The binder covers a broad, mostly helical surface of its target, a DUF433 domain-containing protein. At one end, small hydrophobic side chains lie among histidines and glutamates. The surface continues along a helix rich in arginine and methionine, then crosses a pair of prolines to a greasy C-terminal tail.

The target's sequence: MAVAATSYEHIAIDENGVPQIVGANTKVVEVVVHMRASGISAEQLAVELPHLTPAQIHSAMAYYWDHKDELDADVARRREYAERMRREMGQPPIVGKLRQQGLI

The starting design, a 92-residue minibinder: MSFSEEEKEELWEKARDELLEKLEEVKRGERSPNQPLSYSVAGNGIRVYPLPPKEGEEPMVRVKLDFNAPYNGKPPDRHRIPRDKFIEVLKQ

Predicted starting complex, target first:
Amino acid sequence: MAVAATSYEHIAIDENGVPQIVGANTKVVEVVVHMRASGISAEQLAVELPHLTPAQIHSAMAYYWDHKDELDADVARRREYAERMRREMGQPPIVGKLRQQGLI
Amino acid sequence: MSFSEEEKEELWEKARDELLEKLEEVKRGERSPNQPLSYSVAGNGIRVYPLPPKEGEEPMVRVKLDFNAPYNGKPPDRHRIPRDKFIEVLKQ
């Protein structure tokens, strides 16, 4: 849930200080890393993530560029945490089950 | 951090039950299909997107297998799966 508004339409700060797209359960950094990893435009991302509009994505990108150093550091911290937890926890059990049944 | 195998099993069972409940709510029309759902423990997991209905096709979901892959510069690994089949696998 959003805690504080920003000057960017569609962008608010959640209870943990994380920039979010309002009403979409999506962090600004999720948009950034997804577009960067896939090499796609905002319009292409909106097709891929149908819960997001191009307006929401463009506002997230504007917010990102104005807060780039902070958000790049956050992306790096999230990458490091995710790598550690993946090593500790292994893959989610359902992935093996889906693969066994030929669904993935 | 370190989790015992028993702790991991309990956490994944809880995550499974929560996702199952949400997917059943979507089936009953009690939850909007327009929000992503998750199956995760300690920030590691999958994302599940109910897809818009398509005439002549049973309800489908899109499953993103490692929602953290983009943080490592990797495109998301995505699959379309019949919703009821996905639910069936969750129940196993």
């Amino acid at each position: 849930m959003a805690v504080a508004a920003t000057s960017y339409e569609h962008i608010a700060i959640d209870e943990n200080g994380v920039p979010q797209i309002v009403g979409a359960n999506t962090k600004v950094v999720e948009v950034v890393v997804h577009m960067r990893a896939s090499g796609i435009s905002a319009e292409q991302l909106a097709v891929e993530l149908p819960h997001l509009t191009p307006a929401q994505i463009h506002s997230a990108m504007a917010y990102y560029w104005d807060h780039k150093d902070e958000l790049d550091a956050d992306v790096a911290r999230r990458r490091e945490y995710a790598e550690r937890m993946r090593r500790e926890m292994g893959q989610p059990p359902i992935v093996g089950k889906l693969r066994q049944q030929g669904l993935i | 951090m370190s989790f015992s195998e028993e702790e991991k099993e309990e956490l994944w069972e809880k995550a499974r039950d929560e996702l199952l409940e949400k997917l059943e709510e979507v089936k009953r029309g009690e939850r909007s299909p327009n929000q992503p759902l998750s199956y995760s423990v300690a920030g590691n997991g999958i994302r599940v997107y109910p897809l818009p209905p398509k005439e002549g096709e049973e309800p489908m979901v899109r499953v993103k297998l490692d929602f953290n892959a983009p943080y490592n510069g990797k495109p998301p690994d995505r699959h379309r799966i019949p919703r009821d089949k996905f639910i069936e696998v969750l129940k196993q």

Every structure here is computed, and every binding outcome is inferred from those models without any measurement. Edits are always to the binder, and each variant is compared with its parent, the best design so far.

## Variant 1: F3M and K8P

The binder's F3, in the opening loop, and K8, in helix 1, both touch target M89 and hydrogen-bond with target E88. On this prediction, F3M with K8P would make binding weaker, so the parent stays. P8 still reaches M89, but M3 finds no steady partner and both bonds to E88 disappear. That loss may explain the result, though proline could also strain the helix.

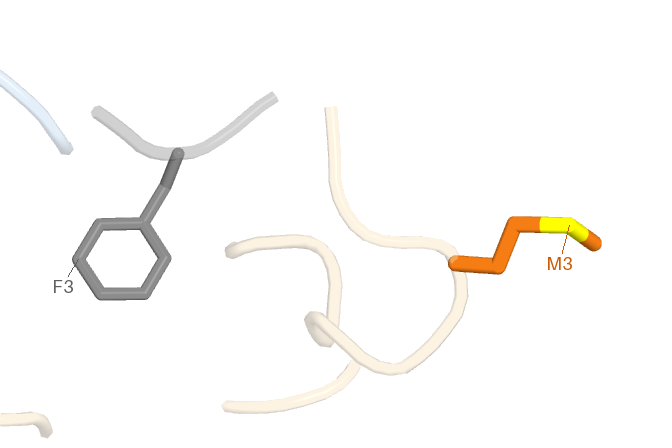
F3M, with the old side chain gray and the new one orange; target residues, blue in other close-ups, are too distant to draw. Dashes in these pictures mark polar contacts in a single prediction; only those that persist from model to model count as bonds in the text.

## Variant 2: N72S

N72, in the binder's helix 2, rests against target R79. The calculations indicate that N72S disfavors complex formation, and it is dropped. Serine only grazes R79, and the salt bridge from binder D66 to target R86 is lost. The shorter side chain may support this region less well.

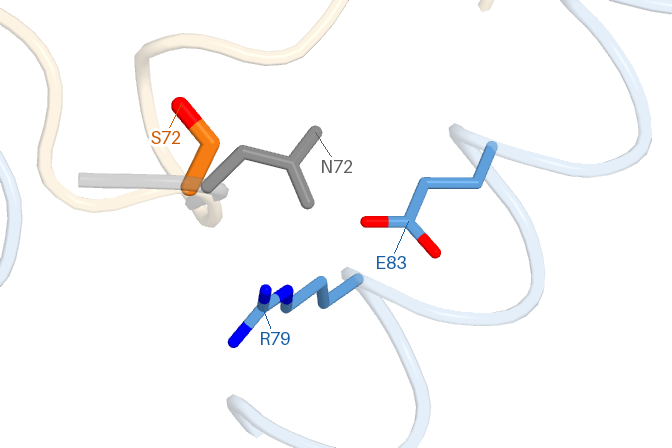
N72S beside target R79 and E83.

## Variant 3: K8Y, P75K and H79I

Binder K8 bonds to the target's E88 backbone, loop residue P75 skims target A37 and S38, and H79 in strand 4 meets target I104. The predicted outcome of K8Y, P75K and H79I is a loss, leaving the parent in place.

Y8 bonds to the backbone of target G90 instead, K75 has no lasting contact, and I79 keeps I104. Binder F3 leaves target E88 and M89 for M85, again suggesting a cost to disturbing this corner.

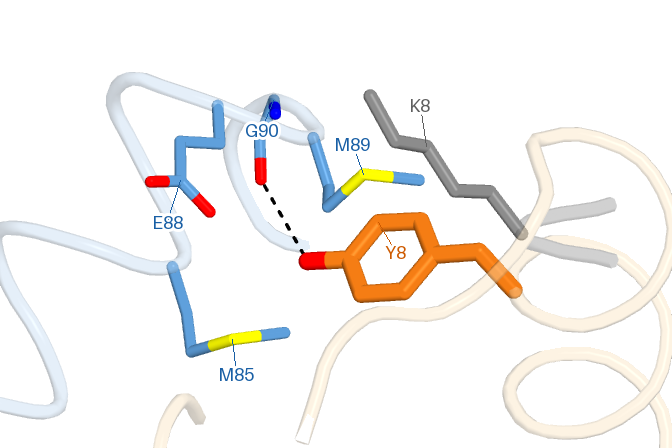
K8Y with target M85, E88, M89 and G90.

## Variant 4: Y39F and I81A

Binder Y39, in strand 1, lies across target P92, P93 and I94, while I81 in strand 4 touches target L98 and L103. If the binder takes on Y39F and I81A, its engagement is expected to suffer, so neither is kept. Phenylalanine retains the tyrosine's partners, but alanine no longer reaches L98. A gap against the hydrophobic tail is the likelier cause, although neither edit is tested alone.

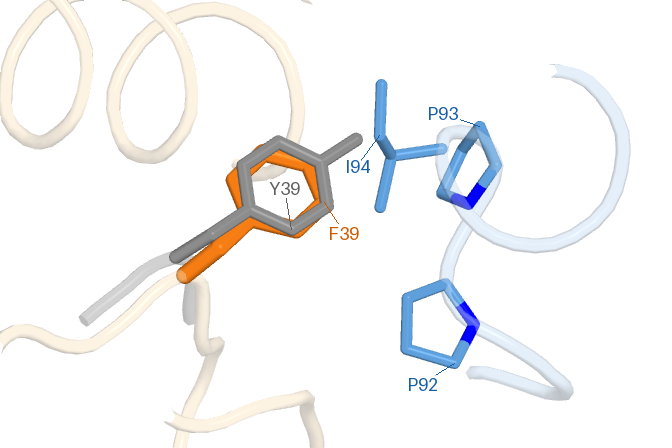
Y39F against target P92, P93 and I94.

## Variant 5: A42V

Binder A42 sits in a loop against target M85. The A42V variant shows better predicted binding and becomes the parent. Valine touches both M85 and M89 of the target, and elsewhere binder L51 meets target P50. The branched side chain probably fills more of the space beside the flexible, nonpolar methionines.

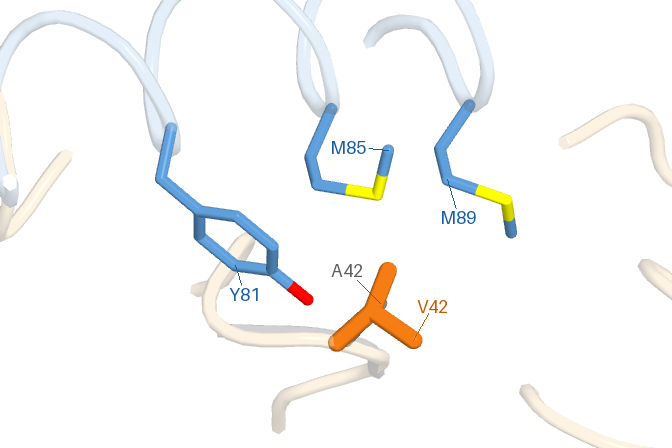
A42V near target Y81, M85 and M89.

## Variant 6: R62Q, N72S and H79R

Binder R62, in strand 3, bonds to the target's E48 backbone. In this parent, N72 touches target R79 and E83, and H79 touches target I104. R62Q, N72S and H79R have a marked consequence for the modelled complex: a large loss. All are discarded.

Q62 keeps the backbone bond and the new arginine keeps I104, but S72 hardly reaches the target. The binder's D66 also loses its salt bridge, so loosening around helix 2 may contribute.

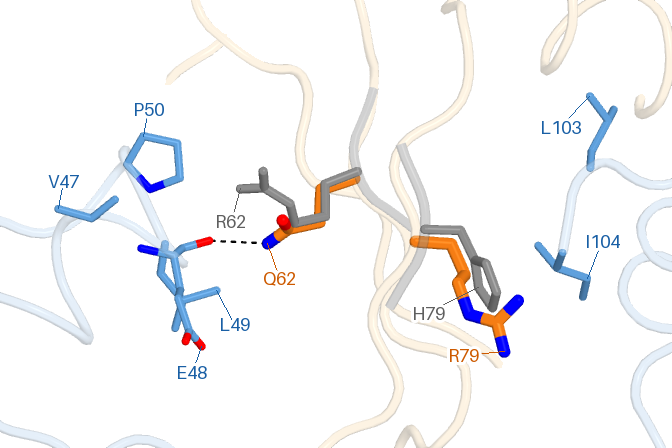
R62Q and H79R with target residues including E48, L49, L103 and I104.

## Variant 7: E9R

E9, in the binder's helix 1, has no stable contact with the target. On this prediction, E9R would leave binding about the same, and the parent is retained. Arginine finds no steady partner either, which probably explains why reversing the charge matters so little.

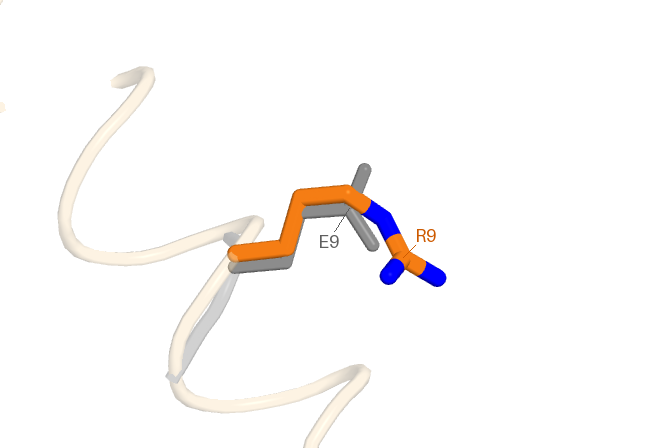
E9R, with no target residue near enough to draw.

## Variant 8: R62Q and N72S

Here binder R62, bonded to the target's E48 backbone, and N72, against target R79 and E83, change while H79 stays. The calculations indicate that R62Q with N72S strongly disfavors complex formation, so the parent stands.

Again Q62 holds its bond while S72 only brushes target R79. H79R is therefore not needed for a large predicted loss, though the contacts do not fully explain its size.

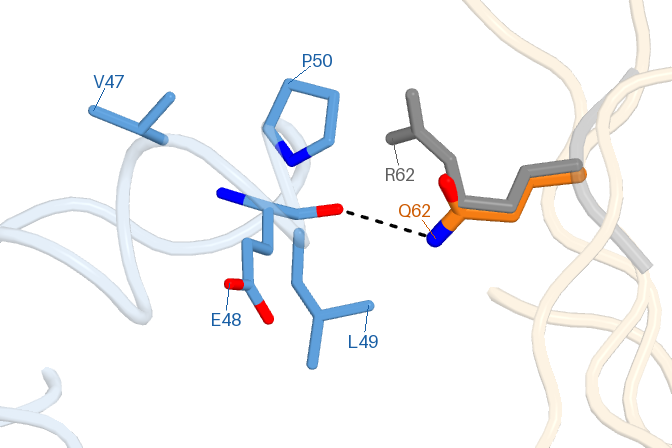
R62Q beside target V47, E48, L49 and P50.

## Variant 9: R62Q, K64E and N72S

The same pair, at the positions facing target E48, R79 and E83, is joined by K64E in strand 3, where the binder's lysine scarcely reaches target H34. The predicted outcome for engagement is an improvement, and all three edits pass into the parent.

E64 hydrogen-bonds to H34, as does binder R78. Q62 keeps its bond, and S72 now settles against target R79 and bonds to E83. Only K64E separates this from variant 8, so it makes the difference in this background. Glutamate can accept a hydrogen bond from histidine, and may seat the binder so that the short serine becomes useful.

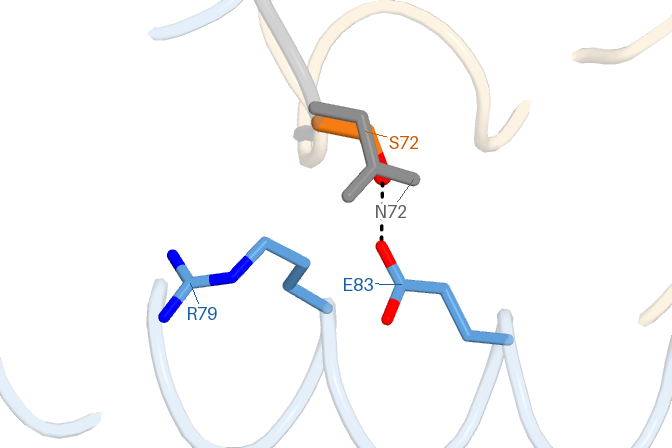
N72S with target R79 and E83.

## Variant 10: V41A and H79R

Binder V41, in strand 1, touches target M89, and H79 lies against target I104. With V41A and H79R, the binder's engagement is expected to be enhanced, and both are carried forward.

A41 almost loses M89, while binder R79 keeps I104 but approaches the like charge of target R99. Neither change explains the gain. It may come from small shifts elsewhere: binder N44 and R47 bond to the target backbone at A82 and N25 respectively, and binder I81 reaches I104.

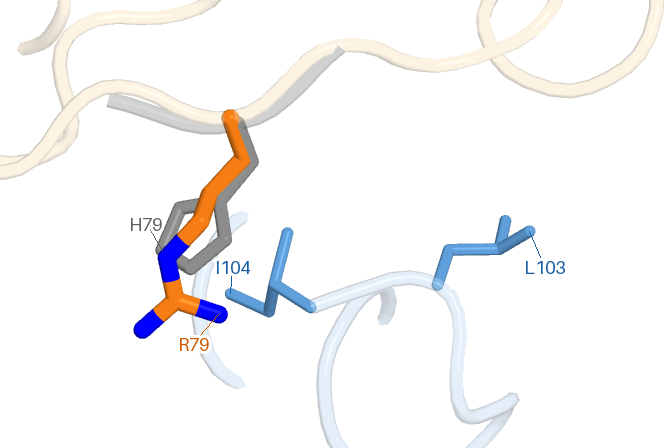
H79R near target L103 and I104.

## Variant 11: W12N, Q35D and R78I

Binder W12, in helix 1, covers target M89, P92 and P93. Loop residue Q35 bonds to the target's G23 backbone, and binder R78 in strand 4 forms a salt bridge with target E48. The variant with W12N, Q35D and R78I shows poorer predicted binding and is set aside.

N12 retains only P93, D35 has no steady contact, and isoleucine cannot form the salt bridge. Any of these losses could contribute.

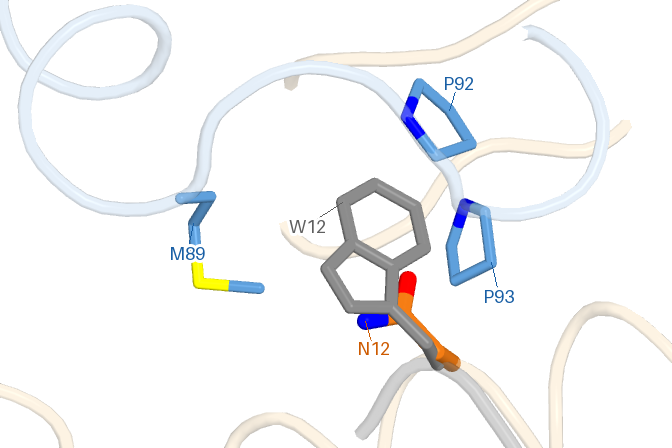
W12N with target M89, P92 and P93.

## Variant 12: N34Q, Q62H and P70L

The binder's loop residue N34 grazes target H51, Q62 bonds to target E48, and P70 in helix 2 rests on target V33 and H34. For complex formation, N34Q, Q62H and P70L bring a large computed loss, so the parent remains.

Q34 stays peripheral and L70 keeps the proline's partners. However, H62 loses the E48 bond and binder E64 loses its bond to target H34, suggesting that the damage involves strand 3's polar contacts.

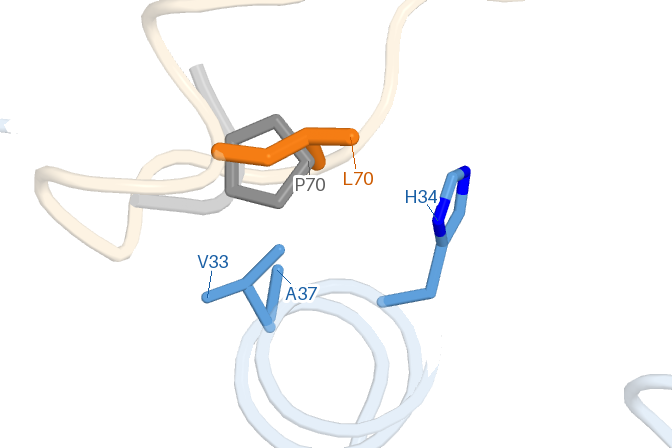
P70L beside target V33, H34 and A37.

## Variant 13: Y71H and P75L

Binder Y71, in helix 2, nestles among target V29, V33, V75, R78 and R79, while P75 skims target A37 and S38. On this prediction, Y71H with P75L would weaken binding, and neither is adopted. L75 makes closer contact with S38, but H71 keeps only V33. The smaller, more polar ring probably underfills a pocket lined by valines and arginine side chains.

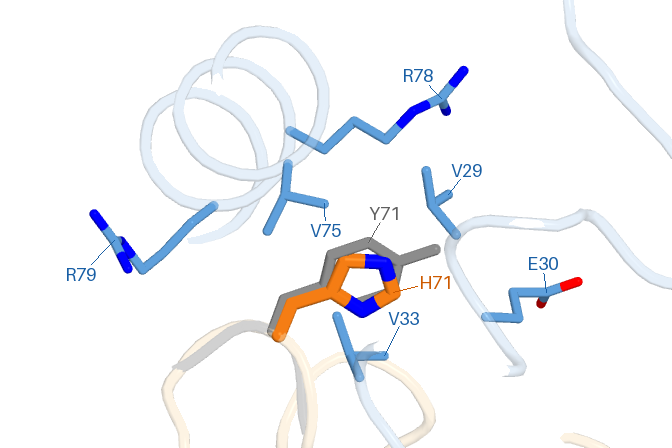
Y71H among target V29, E30, V33, V75, R78 and R79.

## Variant 14: N44F, P75M and K85L

Binder N44, in strand 2, bonds to the target's A82 backbone and touches R86. P75 lies just within reach of target S38, and K85 in helix 3 meets target L103. The calculations indicate that N44F, P75M and K85L disfavor the complex, so the parent is unchanged.

F44 spreads over target M85, R86, M89 and P92, M75 contacts S38, and L85 keeps L103. The added nonpolar contact may fail to repay the hydrogen bonds lost at binder positions 44 and 47.

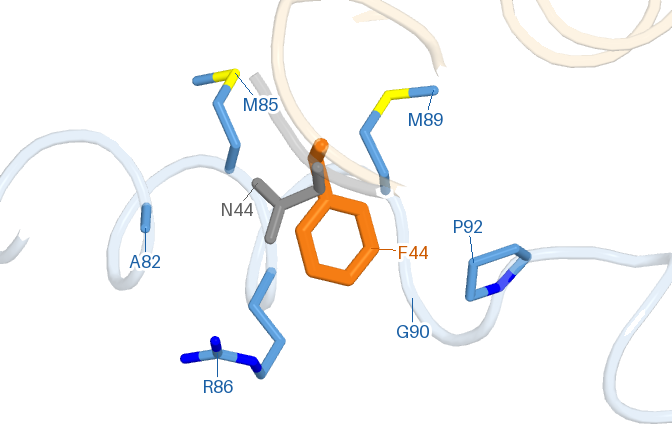
N44F with target residues including A82, M85, R86, M89 and P92.

## Variant 15: Y39Q and E64V

Binder Y39 covers target P92, P93 and I94, and E64 bonds to target H34. The predicted outcome of Y39Q with E64V is a large loss, and both are rejected. Q39 merely brushes I94, and V64 has no stable partner. Removing an aromatic surface and a hydrogen bond at separate sites plausibly accounts for the drop.

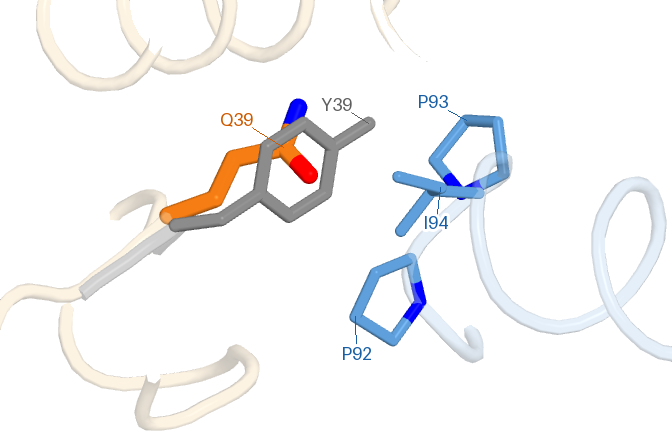
Y39Q near target P92, P93 and I94.

## Variant 16: S2H, P70Y and Y71F

S2, in the binder's opening loop, grazes target E88. Binder P70 touches target V33 and H34, and Y71 occupies the valine-lined pocket. If the binder takes on S2H, P70Y and Y71F, its engagement is expected to be greatly impaired, so the parent is kept.

H2 gains a bond to E88 and Y70 retains the proline's partners, but F71 loses target V29 and binder P76 loses H34. A bulky ring at position 70 may shift helix 2, though the edits cannot be separated.

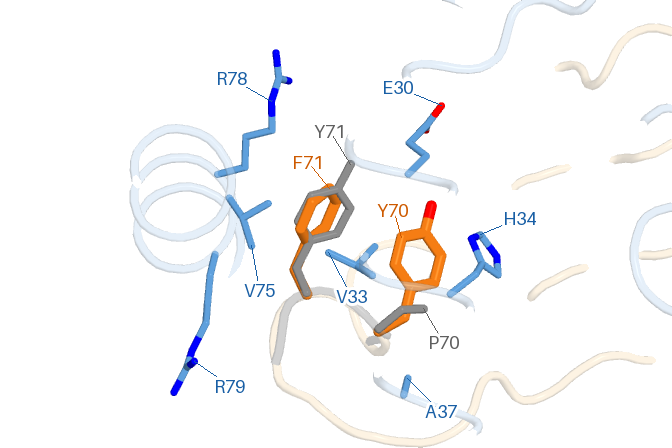
Y71F and P70Y with target residues including V33, H34, V75, R78 and R79.

## What this target wants

The best design is variant 10, which carries V41A, A42V, R62Q, K64E, N72S and H79R and is predicted to bind far better than the start.

Its sequence: MSFSEEEKEELWEKARDELLEKLEEVKRGERSPNQPLSYSAVGNGIRVYPLPPKEGEEPMVQVELDFNAPYSGKPPDRRRIPRDKFIEVLKQ

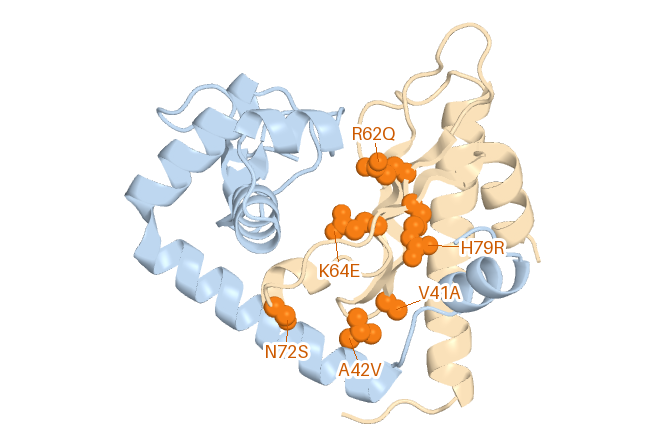
The final complex, with the target pale blue, the binder pale orange and side chains that differ from the start as orange spheres.

The predictions favor broad nonpolar coverage. Binder W12 and Y39 lay aromatic rings over the target's proline pair, Y71 fills the pocket by target V29, V33 and V75, and V42 meets target M85 and M89. Large hydrophobic residues, including binder I81 and F86, cover the target's tail, while binder F3 and K8 hold the region around target E88 and M89.

They also favor well-placed polar groups, most clearly a glutamate at binder position 64 facing target H34. The pairing of Q62 and S72 fares well only with it. Binder Q35, N44, R47 and Q62 bond to the target's backbone, and binder R47, D66 and R78 form salt bridges with target E30, R86 and E48 respectively.

The models generally disfavor shrinking the aromatic anchors, disturbing F3 and K8, or trading hydrogen bonds for hydrophobic bulk. Most of those warnings come from combined edits, so they apply more firmly to regions of the interface than to any single substitution.